Side-chain swaps in a nanobody against a fungal VHL beta-domain protein

The target was a von Hippel-Lindau disease tumour suppressor beta domain-containing protein from Orbiliaceae.

Target sequence, possibly one domain of the protein: MMPYFIQPIHPDNEPGSRSVNGDKAVKLIFINNRASAVRLWWLDYNGKRVDYGTVGDGEIKEMDTYVTHPWVLVDESSGSVLGIFHPGPRTGRVILI

Starting nanobody, numbered sequentially rather than by an antibody scheme: QLQLVESGGGLVQAGGSLRLSCTASGFTDSMGWFRQGPGKEREFVASILVSGGNTYYADSVKGRFTISRDNAKNTLYLQMNSLKSEDTAVYYCAASRGMPGRGPSSYAYWGKGTRVTVSS

In silico complex, binder last:
């Protein structure tokens, strides 16, 4: 089966983005190829960011989550929002450059 | 194995209040309450993230029910106010070692339930 890569959605779409349910569990694999840590923010059922820690520079982190659960990724050093990531129905990879 | 034990169910008149408790035997990342009324599917009531204390509610109970947790006692509470006959159900405590879901499939650990009957 070919790797599934999740593309970022522009940060301007964060308003109104929220988790909807927990019916289908999936895994995300965050692959941080940046020179700085990236913070993983879960958008909860109210659309609020909940802190799930960082993935360090050069590190890989697996996260168990659900379809419908958006994630906002923020570069720790710059504060730049890298995008919003929506899990699909199978294990997805998020490559951060 | 994580065990969950509910208590506090009973018979209460409409407009009344009741507090449910659920004691967990070990560590959990999220906990919640579900309920199952006669002839209905088990439905989400409320959930809480253990570490941050964030709470989530079904629309039908917002403003009337409050979920809370005593971390020192590993005990989850559901304060139910302004009770209605529609709240009559068996209430189940649920726990996960992961993110809080809104469906029963999100929770791996379940109590046996405590019965709440709201009379008119």
């Amino acid at each position: 089966m070919m790797p599934y890569f999740i593309q970022p959605i522009h940060p301007d779409n964060e308003p109104g983005s929220r988790s909807v349910n927990g019916d289908k569990a999936v895994k995300l694999i965050f692959i941080n190829n940046r020179a700085s840590a990236v913070r993983l923010w879960w958008l909860d059922y109210n659309g609020k960011r909940v802190d799930y820690g960082t993935v360090g520079d050069g590190e890989i982190k697996e996260m168990d989550t659900y379809v419908t659960h958006p994630w906002v990724l923020v570069d720790e050093s710059s504060g730049s929002v890298l995008g919003i990531f929506h899990p699909g129905p199978r294990t997805g990879r998020v490559i951060l450059i | 194995q994580l065990q969950l034990v509910e208590s506090g169910g009973g018979l209460v008149q409409a407009g009344g209040s009741l507090r449910l408790s659920c004691t967990a035997s070990g560590f959990t990342d999220s906990m919640g309450w579900f309920r199952q009324g006669p002839g209905k599917e088990r439905e989400f009531v409320a959930s809480i993230l253990v570490s941050g204390g964030n709470t989530y509610y079904a629309d039908s109970v917002k403003g009337r029910f409050t979920i809370s947790r005593d971390n020192a006692k590993n005990t989850l509470y559901l304060q139910m106010n302004s009770l209605k006959s529609e709240d009559t159900a068996v209430y189940y405590c649920a726990a996960s070692r992961g993110m809080p879901g809104r469906g029963p499939s999100s929770y791996a650990y379940w109590g046996k339930g405590t019965r709440v009957t709201v009379s008119s």

All structures and binding outcomes here were estimated by computation, and none was measured.

The first variant carried S106Y in the binder's CDR3 loop. S106 hydrogen-bonded to the backbone of target G22 and lay against target Y66. The predicted outcome was a loss of affinity. No reliable bound arrangement emerged, perhaps because the ring was hard to accommodate where serine had sat so near the target backbone.

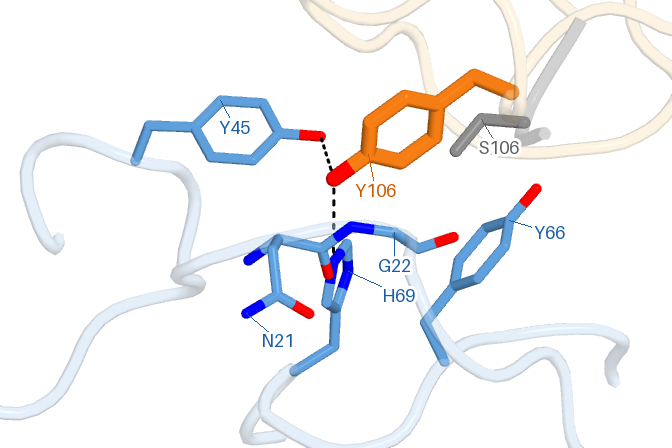
S106Y is shown with the old side chain in gray, the new one in orange, and target N21, G22, Y45, Y66 and H69 in blue. These views use one predicted model apiece and draw its polar contacts as dashes; the text goes by what most predictions agree on, which may be fewer bonds.

R102M changed a CDR3 arginine that rested on Y45, in a target loop. Computed binding was about level with the running best, so the starting design stayed. Methionine also rested on Y45, suggesting that this contact did not need a positive charge.

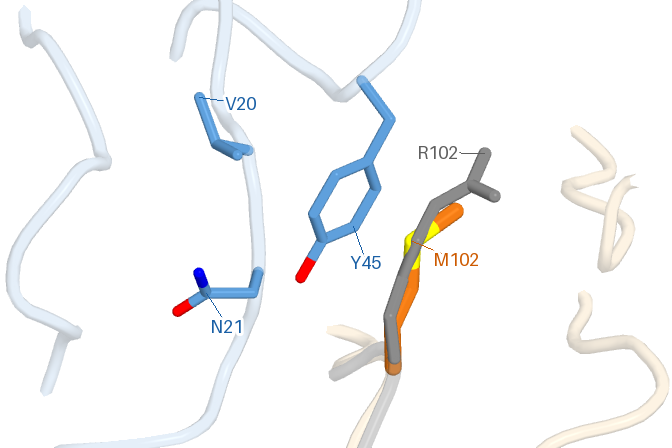
R102M is shown with target V20, N21 and Y45.

M99F replaced the CDR3 methionine nestled among W42, Y52, T65 and W71 on the target's strands. Introducing it brought a decline in predicted binding. The variant could not be placed with confidence. A rigid ring may have fitted this largely aromatic patch less easily than a flexible chain.

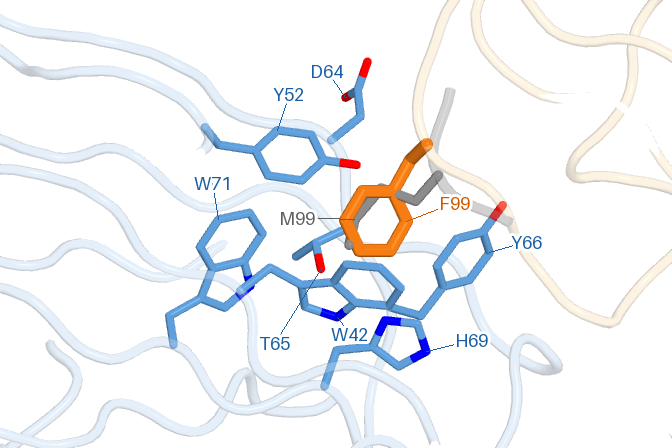
M99F is shown with target residues including W42, Y52, T65 and W71.

L49F altered a CDR2 leucine that only grazed target W42, V50 and Y52. In the prediction, this mutant looked like a step backward. Its placement was uncertain, so the contacts offered no explanation.

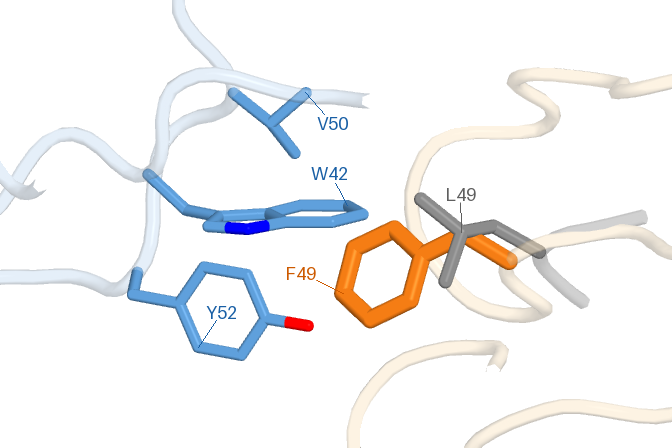
L49F is shown with target W42, V50 and Y52.

N54W, also in CDR2, replaced an asparagine in marginal contact with target D44 and V50. For this swap, the prediction was lower affinity. No dependable complex was obtained, and the large indole may have needed more room than this edge of the interface offered.

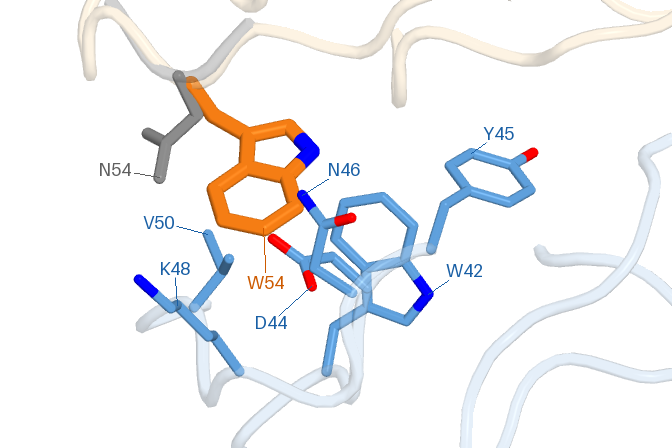
N54W is overlaid on the earlier design's pose, with target W42, D44, Y45, N46, K48 and V50.

S106E put an acidic side chain in place of the serine that touched target G22 and Y66. Modelled binding weakened relative to the running best. The pose was unresolved, but a charged glutamate cannot donate a side-chain hydrogen bond as serine can, and it is costly to bury. Either could have contributed.

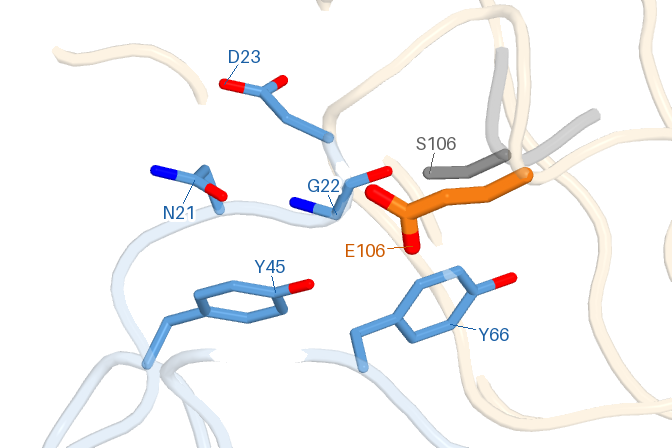
S106E is shown with target N21, G22, D23, Y45 and Y66.

M99Y returned to the methionine lodged among target W42, Y52, T65 and W71. With tyrosine introduced, predicted binding fell. As with phenylalanine, there was no convincing bound arrangement, again suggesting that a ring suited this space poorly.

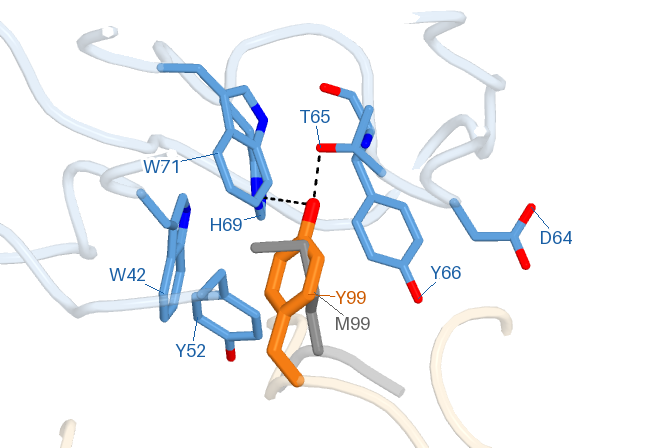
M99Y is shown with target residues including W42, Y52, T65 and W71.

R102I exchanged the arginine on target Y45 for a branched, nonpolar residue. This mutant looked like an improvement in predicted binding and became the running best. I102 kept the Y45 contact and also met target N21. Since methionine had made little difference, compact shape probably mattered more than removal of the charge.

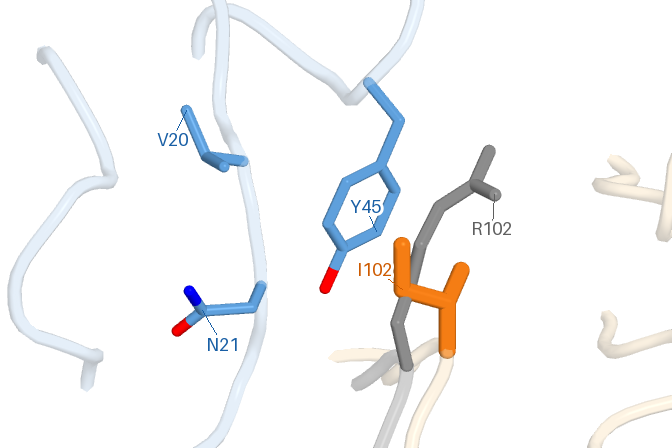
R102I is shown with target V20, N21 and Y45.

M99F was then made on the design carrying I102, where M99 still contacted target W42, Y52, T65 and W71. The predicted outcome was a large loss of affinity. The binder again lacked a trustworthy placement, so the swap at 102 had apparently done nothing to accommodate a ring at 99.

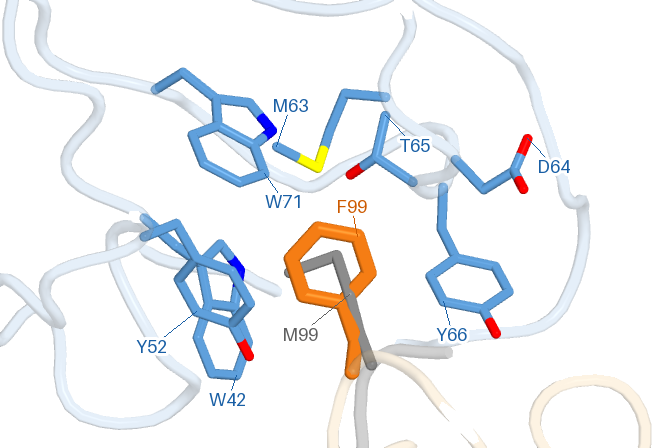
M99F is shown with target W42, Y52, M63, D64, T65, Y66 and W71.

M99I put a branched side chain of similar size in place of the methionine among those same four target residues. Computed binding was weaker than for the running best. I99 kept all four neighbours and also reached target Y66, so lost contacts did not explain the result. Branching near the backbone may have made it less able than methionine to follow the patch's contours.

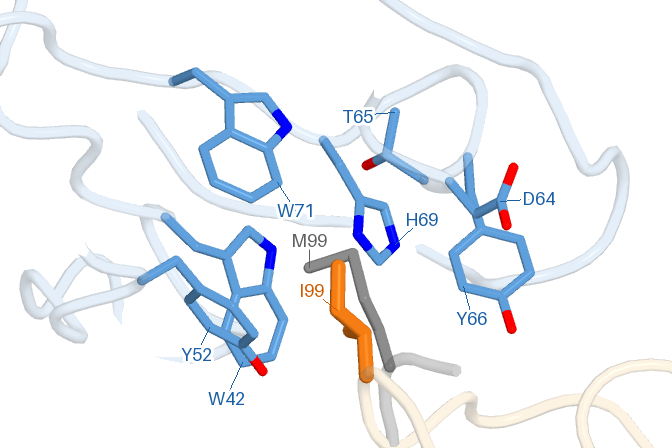
M99I is shown with target residues including W42, Y52, T65, Y66 and W71.

Y56K changed a tyrosine at the end of CDR2 that lay against target W42, D44 and Y45 and hydrogen-bonded to D44. Introducing it brought a steep decline in predicted binding. No clear pose emerged. Lysine could in principle pair with D44, but that seemingly could not replace a broad ring and its hydroxyl.

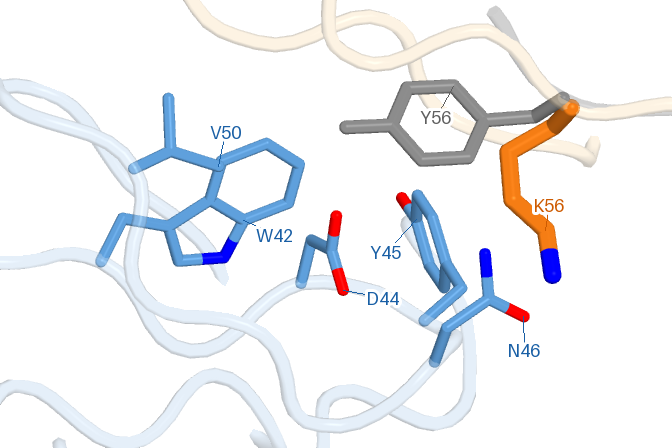
Y56K is overlaid on the earlier design's pose, with target W42, D44, Y45, N46 and V50.

Y56F kept the ring that lay on target W42, D44 and Y45 and removed only its hydroxyl. This mutant looked like a step backward in modelled binding. Its pose was also uncertain, but the result suggested that the hydroxyl itself mattered, probably through the hydrogen bond to D44.

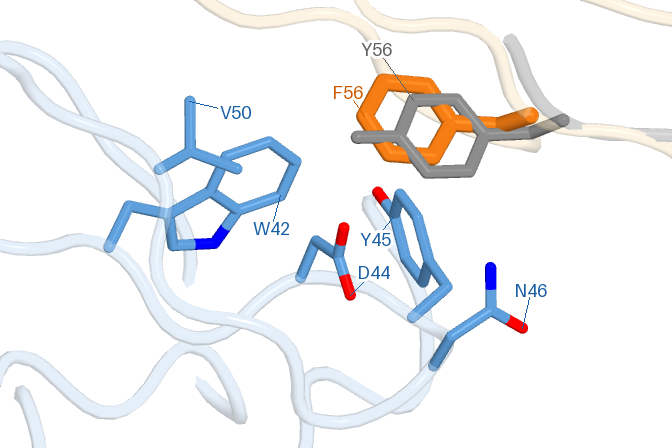
Y56F is shown with target W42, D44, Y45, N46 and V50.

S96T added a methyl group to a serine near the start of CDR3 that had no consistent contact with the target. The predicted outcome was a gain of affinity, and T96 joined I102 in the running best. Threonine made no lasting target contact either, leaving the gain unexplained by the interface. Its branched side chain may have steadied the loop.

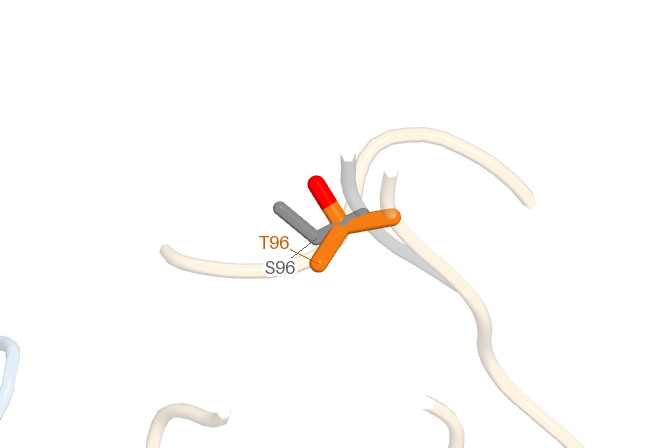
S96T is shown, with no target residue near enough to be drawn.

I102R restored the original arginine where isoleucine touched target N21 and Y45. Computed binding weakened relative to the running best. This time arginine touched both residues too, so simply reaching N21 could not account for isoleucine's advantage. A shorter, less mobile side chain may have settled there at lower cost.

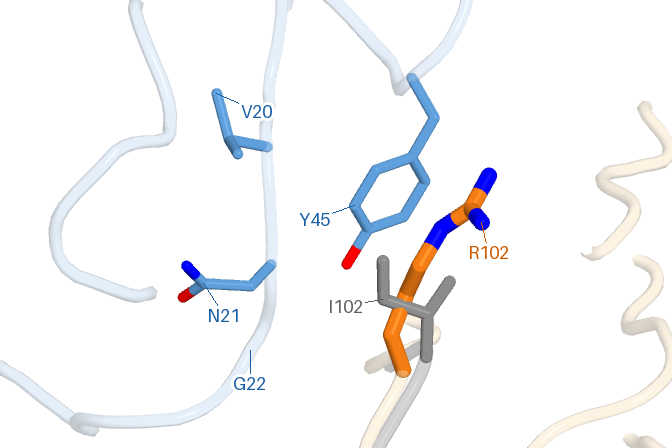
I102R is shown with target V20, N21, G22 and Y45.

S106W replaced the serine bonded to the backbone of target G22 and resting on target Y66. With tryptophan introduced, predicted binding dropped sharply. No reliable complex resulted, in keeping with the idea that bulk was poorly tolerated beside this target loop.

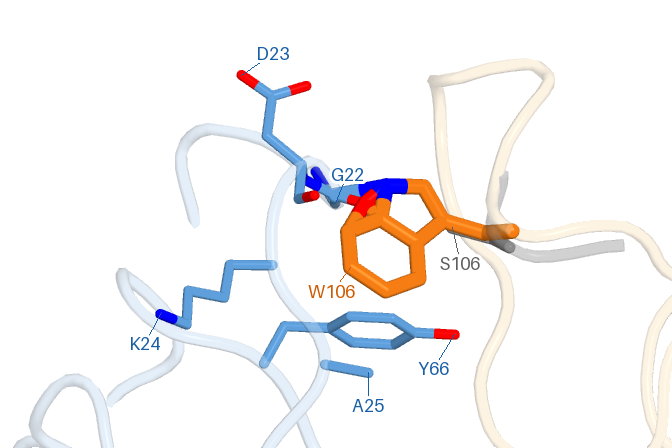
S106W is shown with target G22, D23, K24, A25 and Y66.

S106N exchanged that same serine, beside target G22 and Y66, for an amide. This mutant looked like an improvement in modelled binding, and N106 was carried forward with T96 and I102. Asparagine kept the hydrogen bond to the G22 backbone and now lay against G22 rather than Y66, while binder M99 picked up contact with Y66. A slightly longer, neutral side chain may have preserved the bond while letting CDR3 seat more snugly.

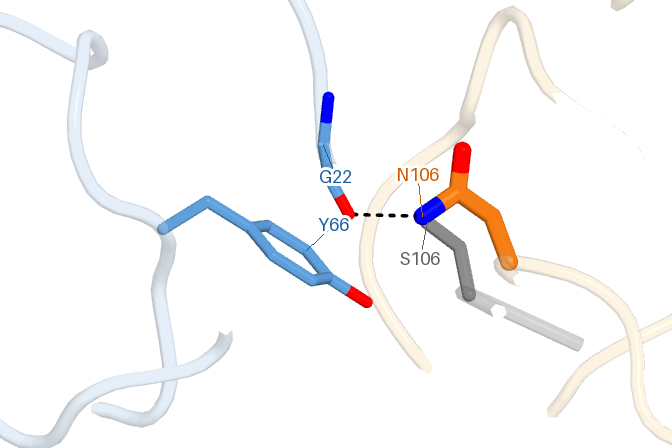
S106N is shown with target G22 and Y66.

I102Y put an aromatic ring where isoleucine met target N21 and Y45. The prediction was a large loss of affinity. Y102 kept only the Y45 contact. Elsewhere, binder L49 came against target V50, and binder N106 gained packing and a hydrogen bond with target Y66. The ring may have nudged the binder into a less favorable position that these additions did not offset.

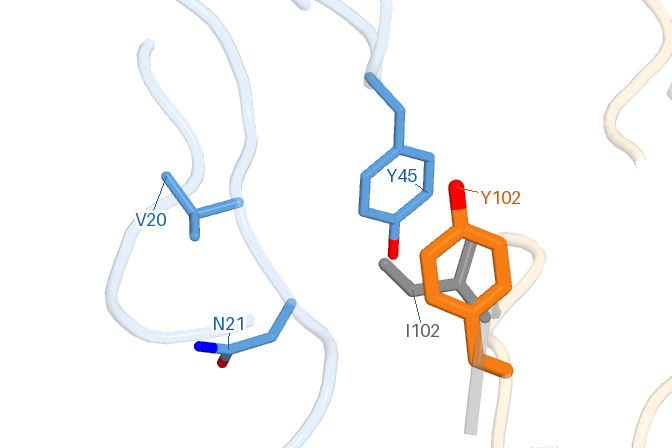
I102Y is shown with target V20, N21 and Y45.

N106Y replaced the asparagine that touched target G22 and hydrogen-bonded to its backbone. Modelled binding was weaker than for the running best. Y106 hydrogen-bonded to the backbone of target N21 and G22 and to target Y45 and H69, and it lay against N21, G22 and Y66. These added contacts did not explain the decline, though fitting the ring and burying polar groups may have cost more than they returned.

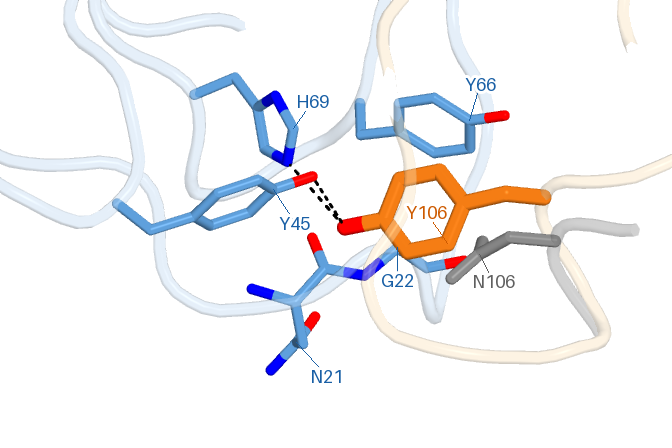
N106Y is shown with target N21, G22, Y45, Y66 and H69.

The best design overall carried S96T, R102I and S106N. It was predicted to bind far better than the starting nanobody, and its interface was modelled with confidence.

Final sequence: QLQLVESGGGLVQAGGSLRLSCTASGFTDSMGWFRQGPGKEREFVASILVSGGNTYYADSVKGRFTISRDNAKNTLYLQMNSLKSEDTAVYYCAATRGMPGIGPSNYAYWGKGTRVTVSS

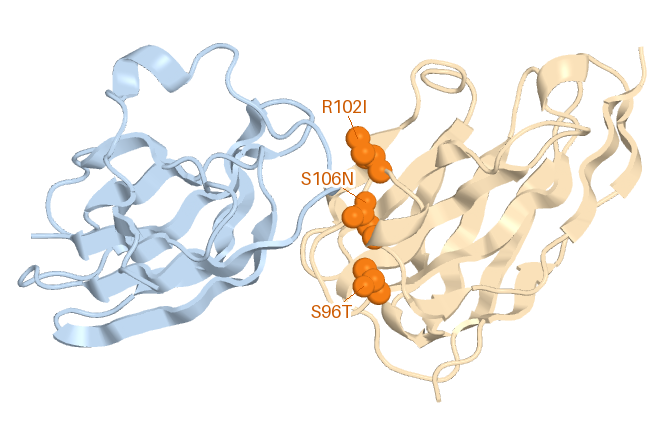
The whole final complex is shown with the target in pale blue, the binder in pale orange, and the side chains changed by S96T, R102I and S106N as orange spheres.

For this target, the predictions favored an interface carried by binder positions 56, 99, 100, 102 and 106. At 99 they favored flexible, unbranched methionine against target W42, Y52, T65, Y66 and W71. At 56 they favored tyrosine, with its ring on target W42 and Y45 and its hydroxyl available to D44. Binder P100 lay on target W42 and made a backbone hydrogen bond with Y45, but was never varied. Position 102 did best with compact, nonpolar isoleucine beside target N21 and Y45, and 106 with small, neutral asparagine bonded to the backbone of target G22. Away from the contacts, threonine was preferred to serine at 96.

The predictions argued against aromatic swaps at binder positions 49, 54, 99, 102 and 106, as well as isoleucine at 99, glutamate at 106, and lysine or phenylalanine at 56. They favored modestly sized side chains in CDR3, even when a larger one made more contacts.